Substitutions in a minibinder against transmembrane protein 256 homolog

The target was transmembrane protein 256 homolog from Pentapetalae.

Target sequence: MDPSMWHRIAAVSGVAALGLGTYGAHVFKPENPTYKEVWQTASLYHLTHTAALLAAPITKHPNIFGGLLTTGILAFSGTCYTVALLEDRKYSTLAPFGGFAFIGAWASLLF

Starting binder sequence: SEKEEQIQQHIGQIFLYMAKYANEYFKVEDEEKDPEKKEKKKEEIIKNLVKDVLKEQAAIPALL

All structures and effects described here were computed predictions, and none was confirmed by experiment.

In the first step, with the starting design as the reference, binding was evaluated for glycine in place of Ile7, which was predicted to hurt binding greatly. Ile7, in the binder's first helix, had only grazed target Thr41, yet the variant could not be placed on the target with confidence. So light a contact hardly explained the loss, and glycine may instead have loosened this part of the helix.

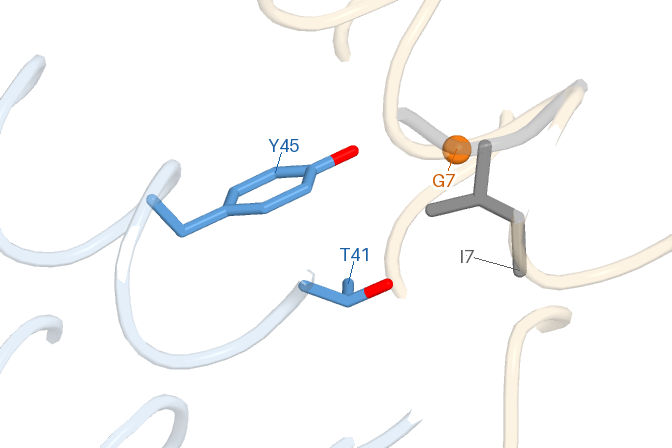
Glycine in place of binder Ile7, with the old side chain in gray, the new residue in orange and target Thr41 and Tyr45 in blue. In every panel, a dashed line is a polar contact in that particular model; a bond that most other predictions lack is treated as absent in the text.

The binder was next modified with glutamine in place of Ile60, and its predicted affinity fell sharply. Ile60, in the second helix, had rested against target Tyr45, whereas the variant had no reliable binding mode. A polar amide was probably a poor replacement for a compact hydrocarbon beside that ring.

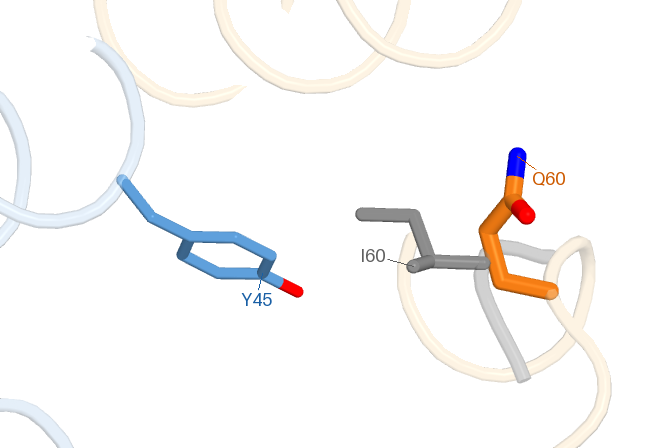
Glutamine in place of binder Ile60, overlaid on the reference pose, with target Tyr45.

Compared with the reference, the variant with threonine in place of Ile60 was predicted to bind much more weakly. Again no dependable complex emerged. Threonine retains the branching of isoleucine but is shorter and carries a hydroxyl, which suggested that branching alone could not sustain the contact with target Tyr45.

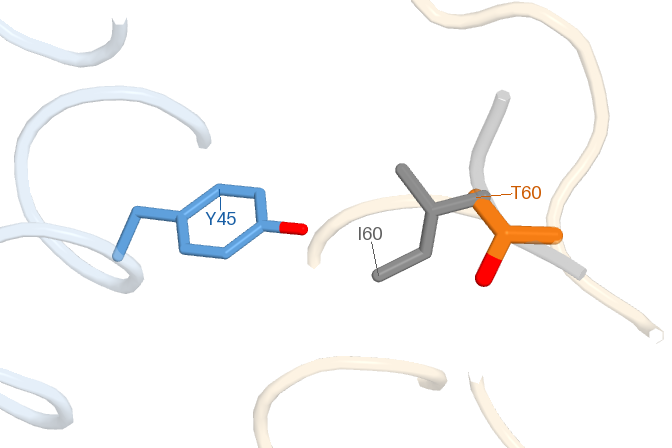
Threonine in place of binder Ile60, overlaid on the reference pose, with target Tyr45.

With glutamate in place of Ile11 on the binder, computed binding was far below that of the reference. Ile11, in the first helix, had lain against target Leu44 and Tyr45, and the variant's position was uncertain. Burying a carboxylate against these largely nonpolar side chains would cost it its surrounding water, a plausible reason for the loss.

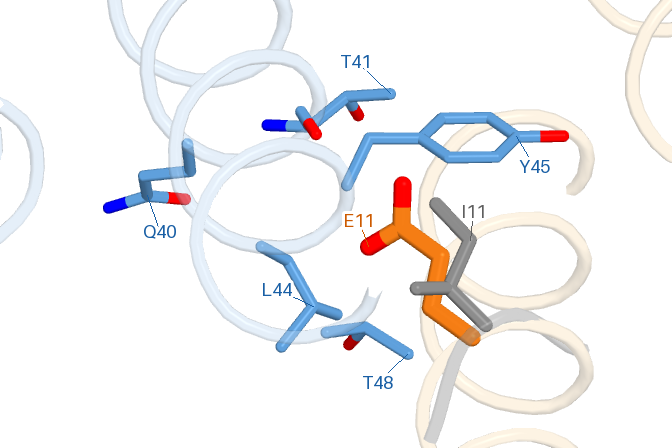
Glutamate in place of binder Ile11, overlaid on the reference pose, with target Gln40, Thr41, Leu44, Tyr45 and Thr48.

According to the prediction, histidine in place of Gln8 likely diminished binding. From the first helix, Gln8 had hydrogen-bonded to target Thr41 and the backbone of Glu37 while touching Thr41 and Leu44. Histidine kept the Thr41 and Leu44 interactions and reached target Gln40, but the bond to Glu37 disappeared, as did the contact between binder Met18 and target Thr48. The rigid ring apparently could not bridge the same partners as the flexible amide.

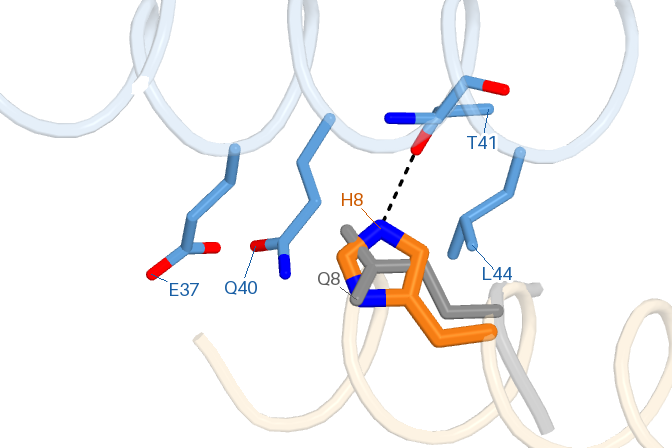
Histidine in place of binder Gln8, with target Glu37, Gln40, Thr41 and Leu44.

Binding was then evaluated for phenylalanine in place of Leu54, which hurt predicted binding. Leu54, in the second helix, had nestled against target Ile103 and Trp106. Phenylalanine touched Ile103 and Ala107 but no longer met Trp106, suggesting that a flat ring fitted beside the tryptophan less well than leucine did.

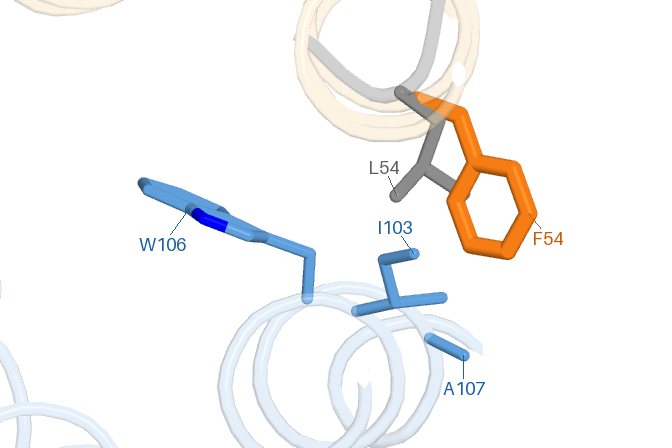
Phenylalanine in place of binder Leu54, with target Ile103, Trp106 and Ala107.

When the binder was given phenylalanine in place of Tyr25, its predicted affinity held about steady. Tyr25, in the first helix, had leaned on target Ile58, while phenylalanine made no persistent contact with the target. Neither the hydroxyl nor this contact seemed to contribute much. The reference kept its tyrosine.

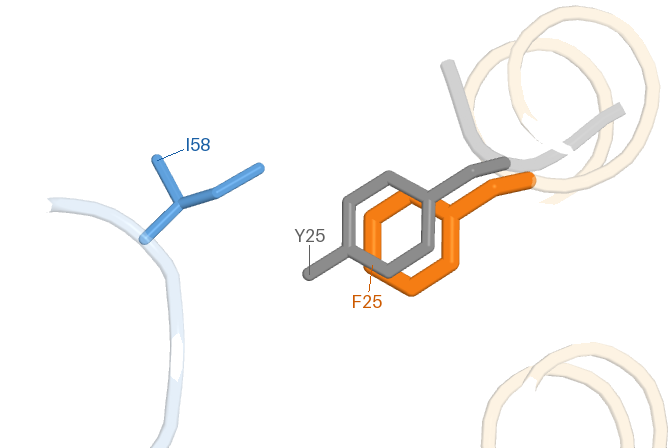
Phenylalanine in place of binder Tyr25, with target Ile58.

Against the reference, the variant with isoleucine in place of Val50 was expected to bind far more weakly. Val50, in the second helix, had sat among target Trp106, Leu109 and Leu110, and the variant found no convincing placement. Isoleucine is also hydrophobic and only one carbon larger, so this site probably had little room to spare.

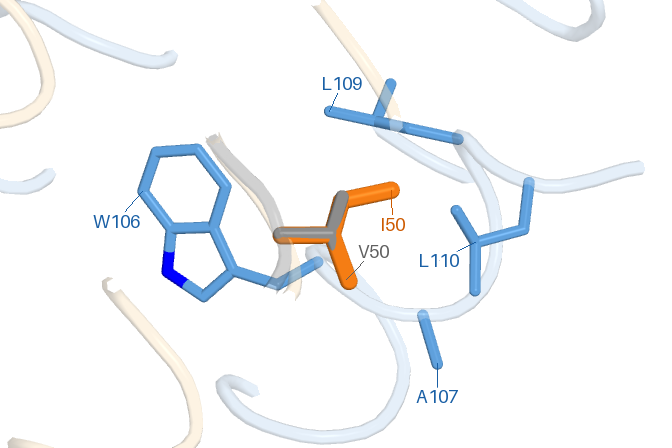
Isoleucine in place of binder Val50, overlaid on the reference pose, with target Trp106, Ala107, Leu109 and Leu110.

Arginine in place of Ser1 took predicted binding far down from the reference. At the binder's amino terminus, Ser1 had hydrogen-bonded to target Glu37 through both backbone and side chain. Although arginine can pair with glutamate, no trustworthy complex was obtained. The small size of serine may have mattered more here than a complementary charge.

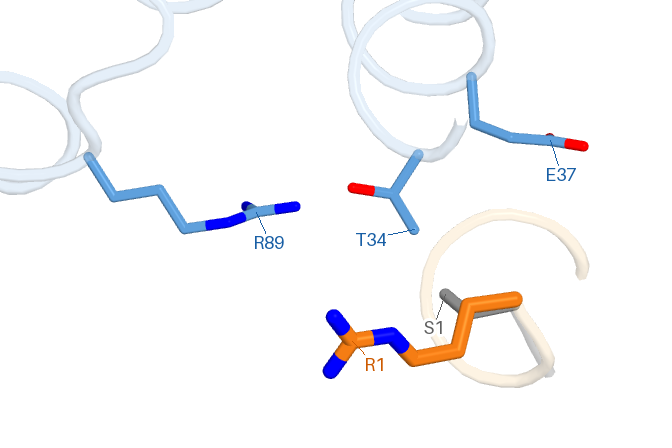
Arginine in place of binder Ser1, with target Thr34, Glu37 and Arg89.

The modelling indicated that glycine in place of Ile11 likely enhanced binding. The packing of isoleucine against target Leu44 and Tyr45 gave way to a hydrogen bond between the Gly11 backbone and Tyr45. Binder Ile7 also gained a backbone hydrogen bond and packing with that tyrosine, and binder Leu64 reached target Ala95, while binder Gln57 lost its bond and packing with Tyr45. Removing the side chain seemed to let the tyrosine approach the backbone of the first helix, room that glutamate would not have offered. This variant became the reference, and Gly11 was carried forward.

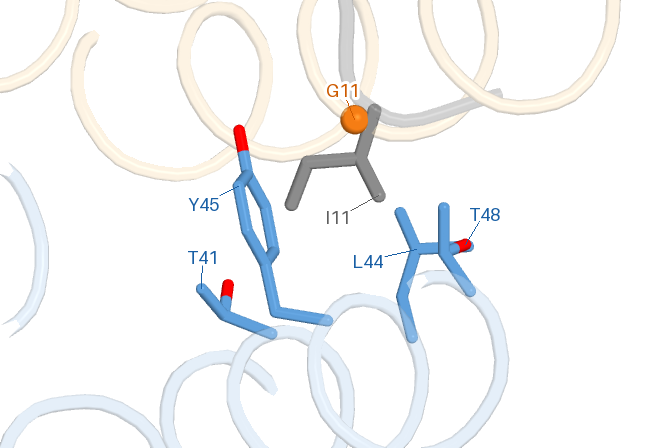
Glycine in place of binder Ile11, with target Thr41, Leu44, Tyr45 and Thr48.

On this background, binding was evaluated for asparagine in place of Met18, which was predicted to hurt binding severely. Met18 had extended from the first helix to target Thr48, Ala51, Ala52 and Trp106, and the variant lacked a well-defined bound position. Asparagine was probably too short and too polar to fill this mostly hydrophobic patch.

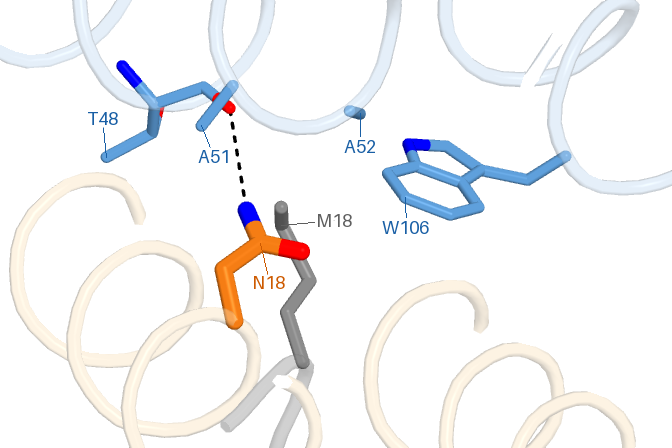
Asparagine in place of binder Met18, with target Thr48, Ala51, Ala52 and Trp106.

The binder was also modified with tyrosine in place of Met18, and its computed affinity fell steeply. No reliable arrangement replaced the methionine's contacts with the same target patch. Taken with the asparagine result, this suggested a need for a slender, flexible, nonpolar chain, which a broad ring bearing a hydroxyl could not mimic.

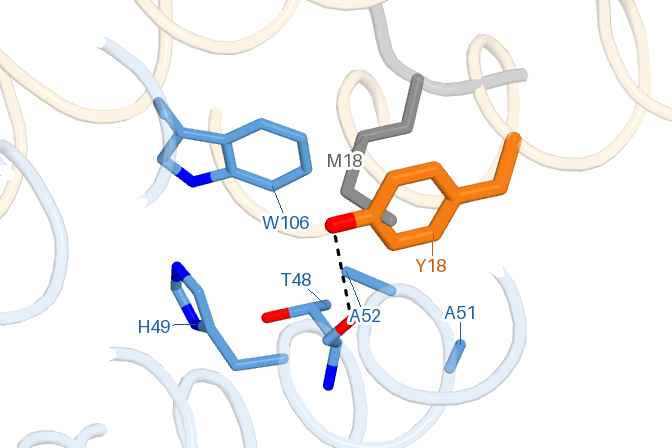
Tyrosine in place of binder Met18, with target Thr48, His49, Ala51, Ala52 and Trp106.

Relative to the reference, the variant with tryptophan in place of Ile60 was predicted to bind much more weakly. In the reference, Ile60 now touched target Phe76 as well as Tyr45, but the variant could not be positioned reliably. With glutamine and threonine also disfavored, the site appeared to need moderate size as well as hydrophobic character.

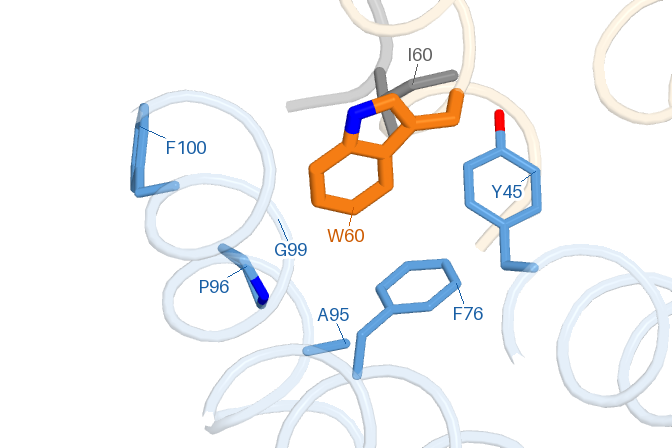
Tryptophan in place of binder Ile60, with target Tyr45, Phe76, Ala95, Pro96, Gly99 and Phe100.

With phenylalanine in place of Leu54, this time alongside Gly11, modelled binding was far below that of the reference. Leucine had contacted target Ile103 and Trp106, whereas phenylalanine retained only Ile103, and binder Leu64 parted from target Ala95. The Trp106 contact was thus lost on both backgrounds, supporting the inference that leucine's shape suited this site.

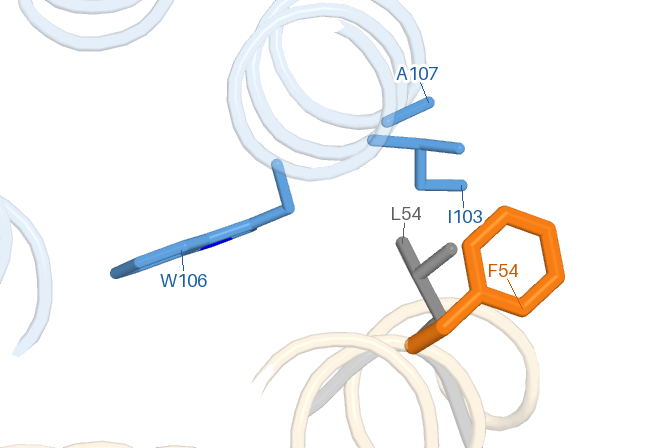
Phenylalanine in place of binder Leu54, with target Ile103, Trp106 and Ala107.

By the prediction, threonine in place of Ser1 likely diminished binding by a wide margin. In this reference Ser1 bonded to target Glu37 through its backbone alone. Threonine preserved that bond, and binder Gln57 gained a contact with target Ile103. The contacts did not account for the loss, although both replacements tried here were larger than serine.

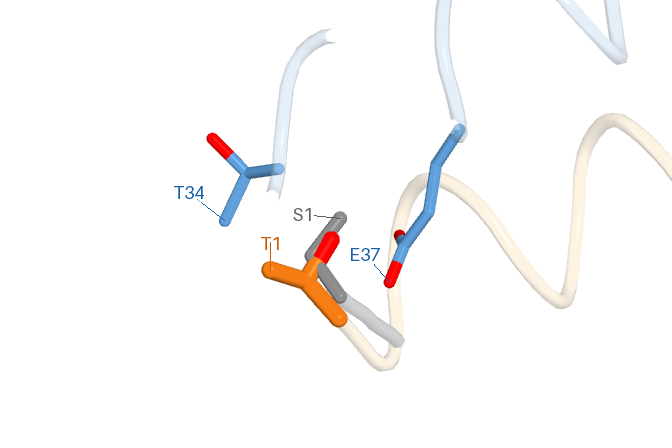
Threonine in place of binder Ser1, with target Thr34 and Glu37.

Binding was evaluated for phenylalanine in place of Gln57, which strongly hurt predicted binding. Gln57, in the second helix, had hydrogen-bonded to target His49 and rested against Trp106 in the reference, while the variant gave no credible complex. Phenylalanine cannot form that bond, and its bulk may also have crowded the site.

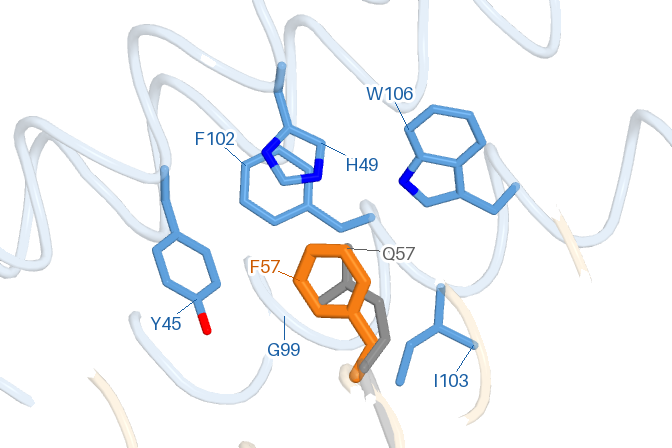
Phenylalanine in place of binder Gln57, with target Tyr45, His49, Gly99, Phe102, Ile103 and Trp106.

When the binder carried serine in place of Val53, its expected affinity dropped sharply. Val53, in the second helix, had lain against target Trp106, and the variant's binding mode was unresolved. A small polar side chain probably covered the indole ring poorly.

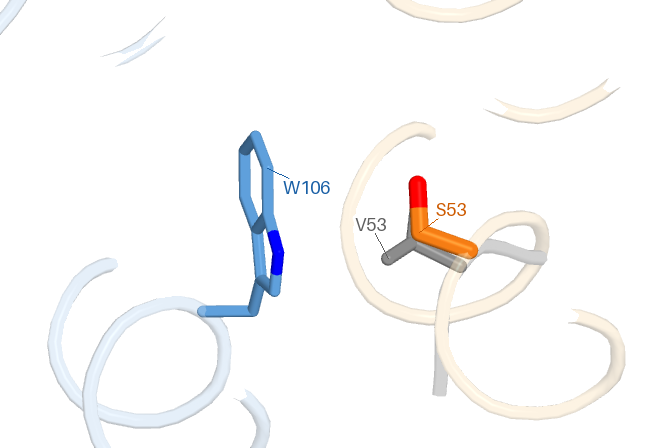
Serine in place of binder Val53, with target Trp106.

Set against the reference, the variant with glycine in place of Ala58 was predicted to bind more tightly. This second-helix position only brushed target Ile103, both before and after, so the contacts did not explain the gain. Losing the methyl group might have let the helix settle differently against the target. The substitution was kept.

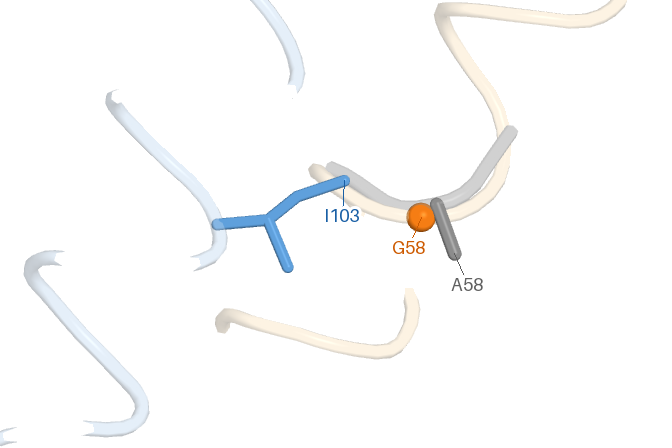
Glycine in place of binder Ala58, with target Ile103.

The best design overall combined Gly11 and Gly58 and was predicted to bind far better than the starting design, with a confidently modelled interface.

Final binder sequence: SEKEEQIQQHGGQIFLYMAKYANEYFKVEDEEKDPEKKEKKKEEIIKNLVKDVLKEQGAIPALL

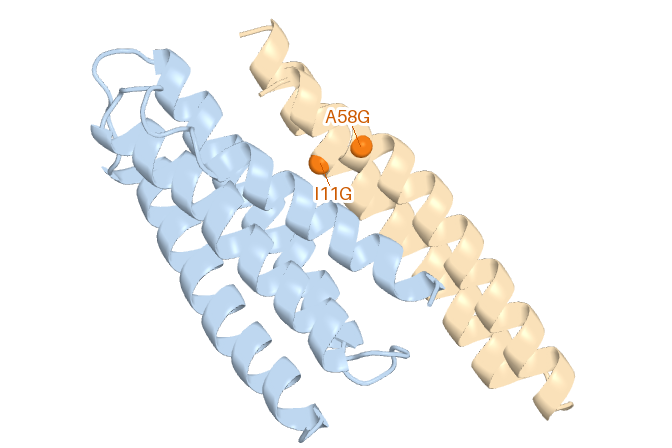
The whole final complex, with the target in pale blue, the binder in pale orange and the substituted positions, Gly11 and Gly58, as orange spheres.

Overall, the predictions favored a closely fitted nonpolar surface around target Trp106, supplied by binder Met18, Val50, Val53 and Leu54, together with a medium-sized aliphatic residue, Ile60, against target Tyr45 and Phe76. They favored glycine at binder position 11, where target Tyr45 bonded to the helix backbone, and isoleucine at position 7 beside that ring. Glycine was also preferred at position 58, for less clear reasons. The favored polar residues were binder Ser1 at target Glu37, binder Gln8 at target Glu37 and Thr41, and binder Gln57 at target His49. Binder position 25 accepted tyrosine or phenylalanine.

The predictions argued against added bulk at binder positions 1, 18, 50, 54 and 60, polar replacements at 18, 53 and 60, rings in place of the glutamines at 8 and 57, a negative charge at 11, and glycine at 7. No larger side chain improved predicted binding, and both gains came from removing one.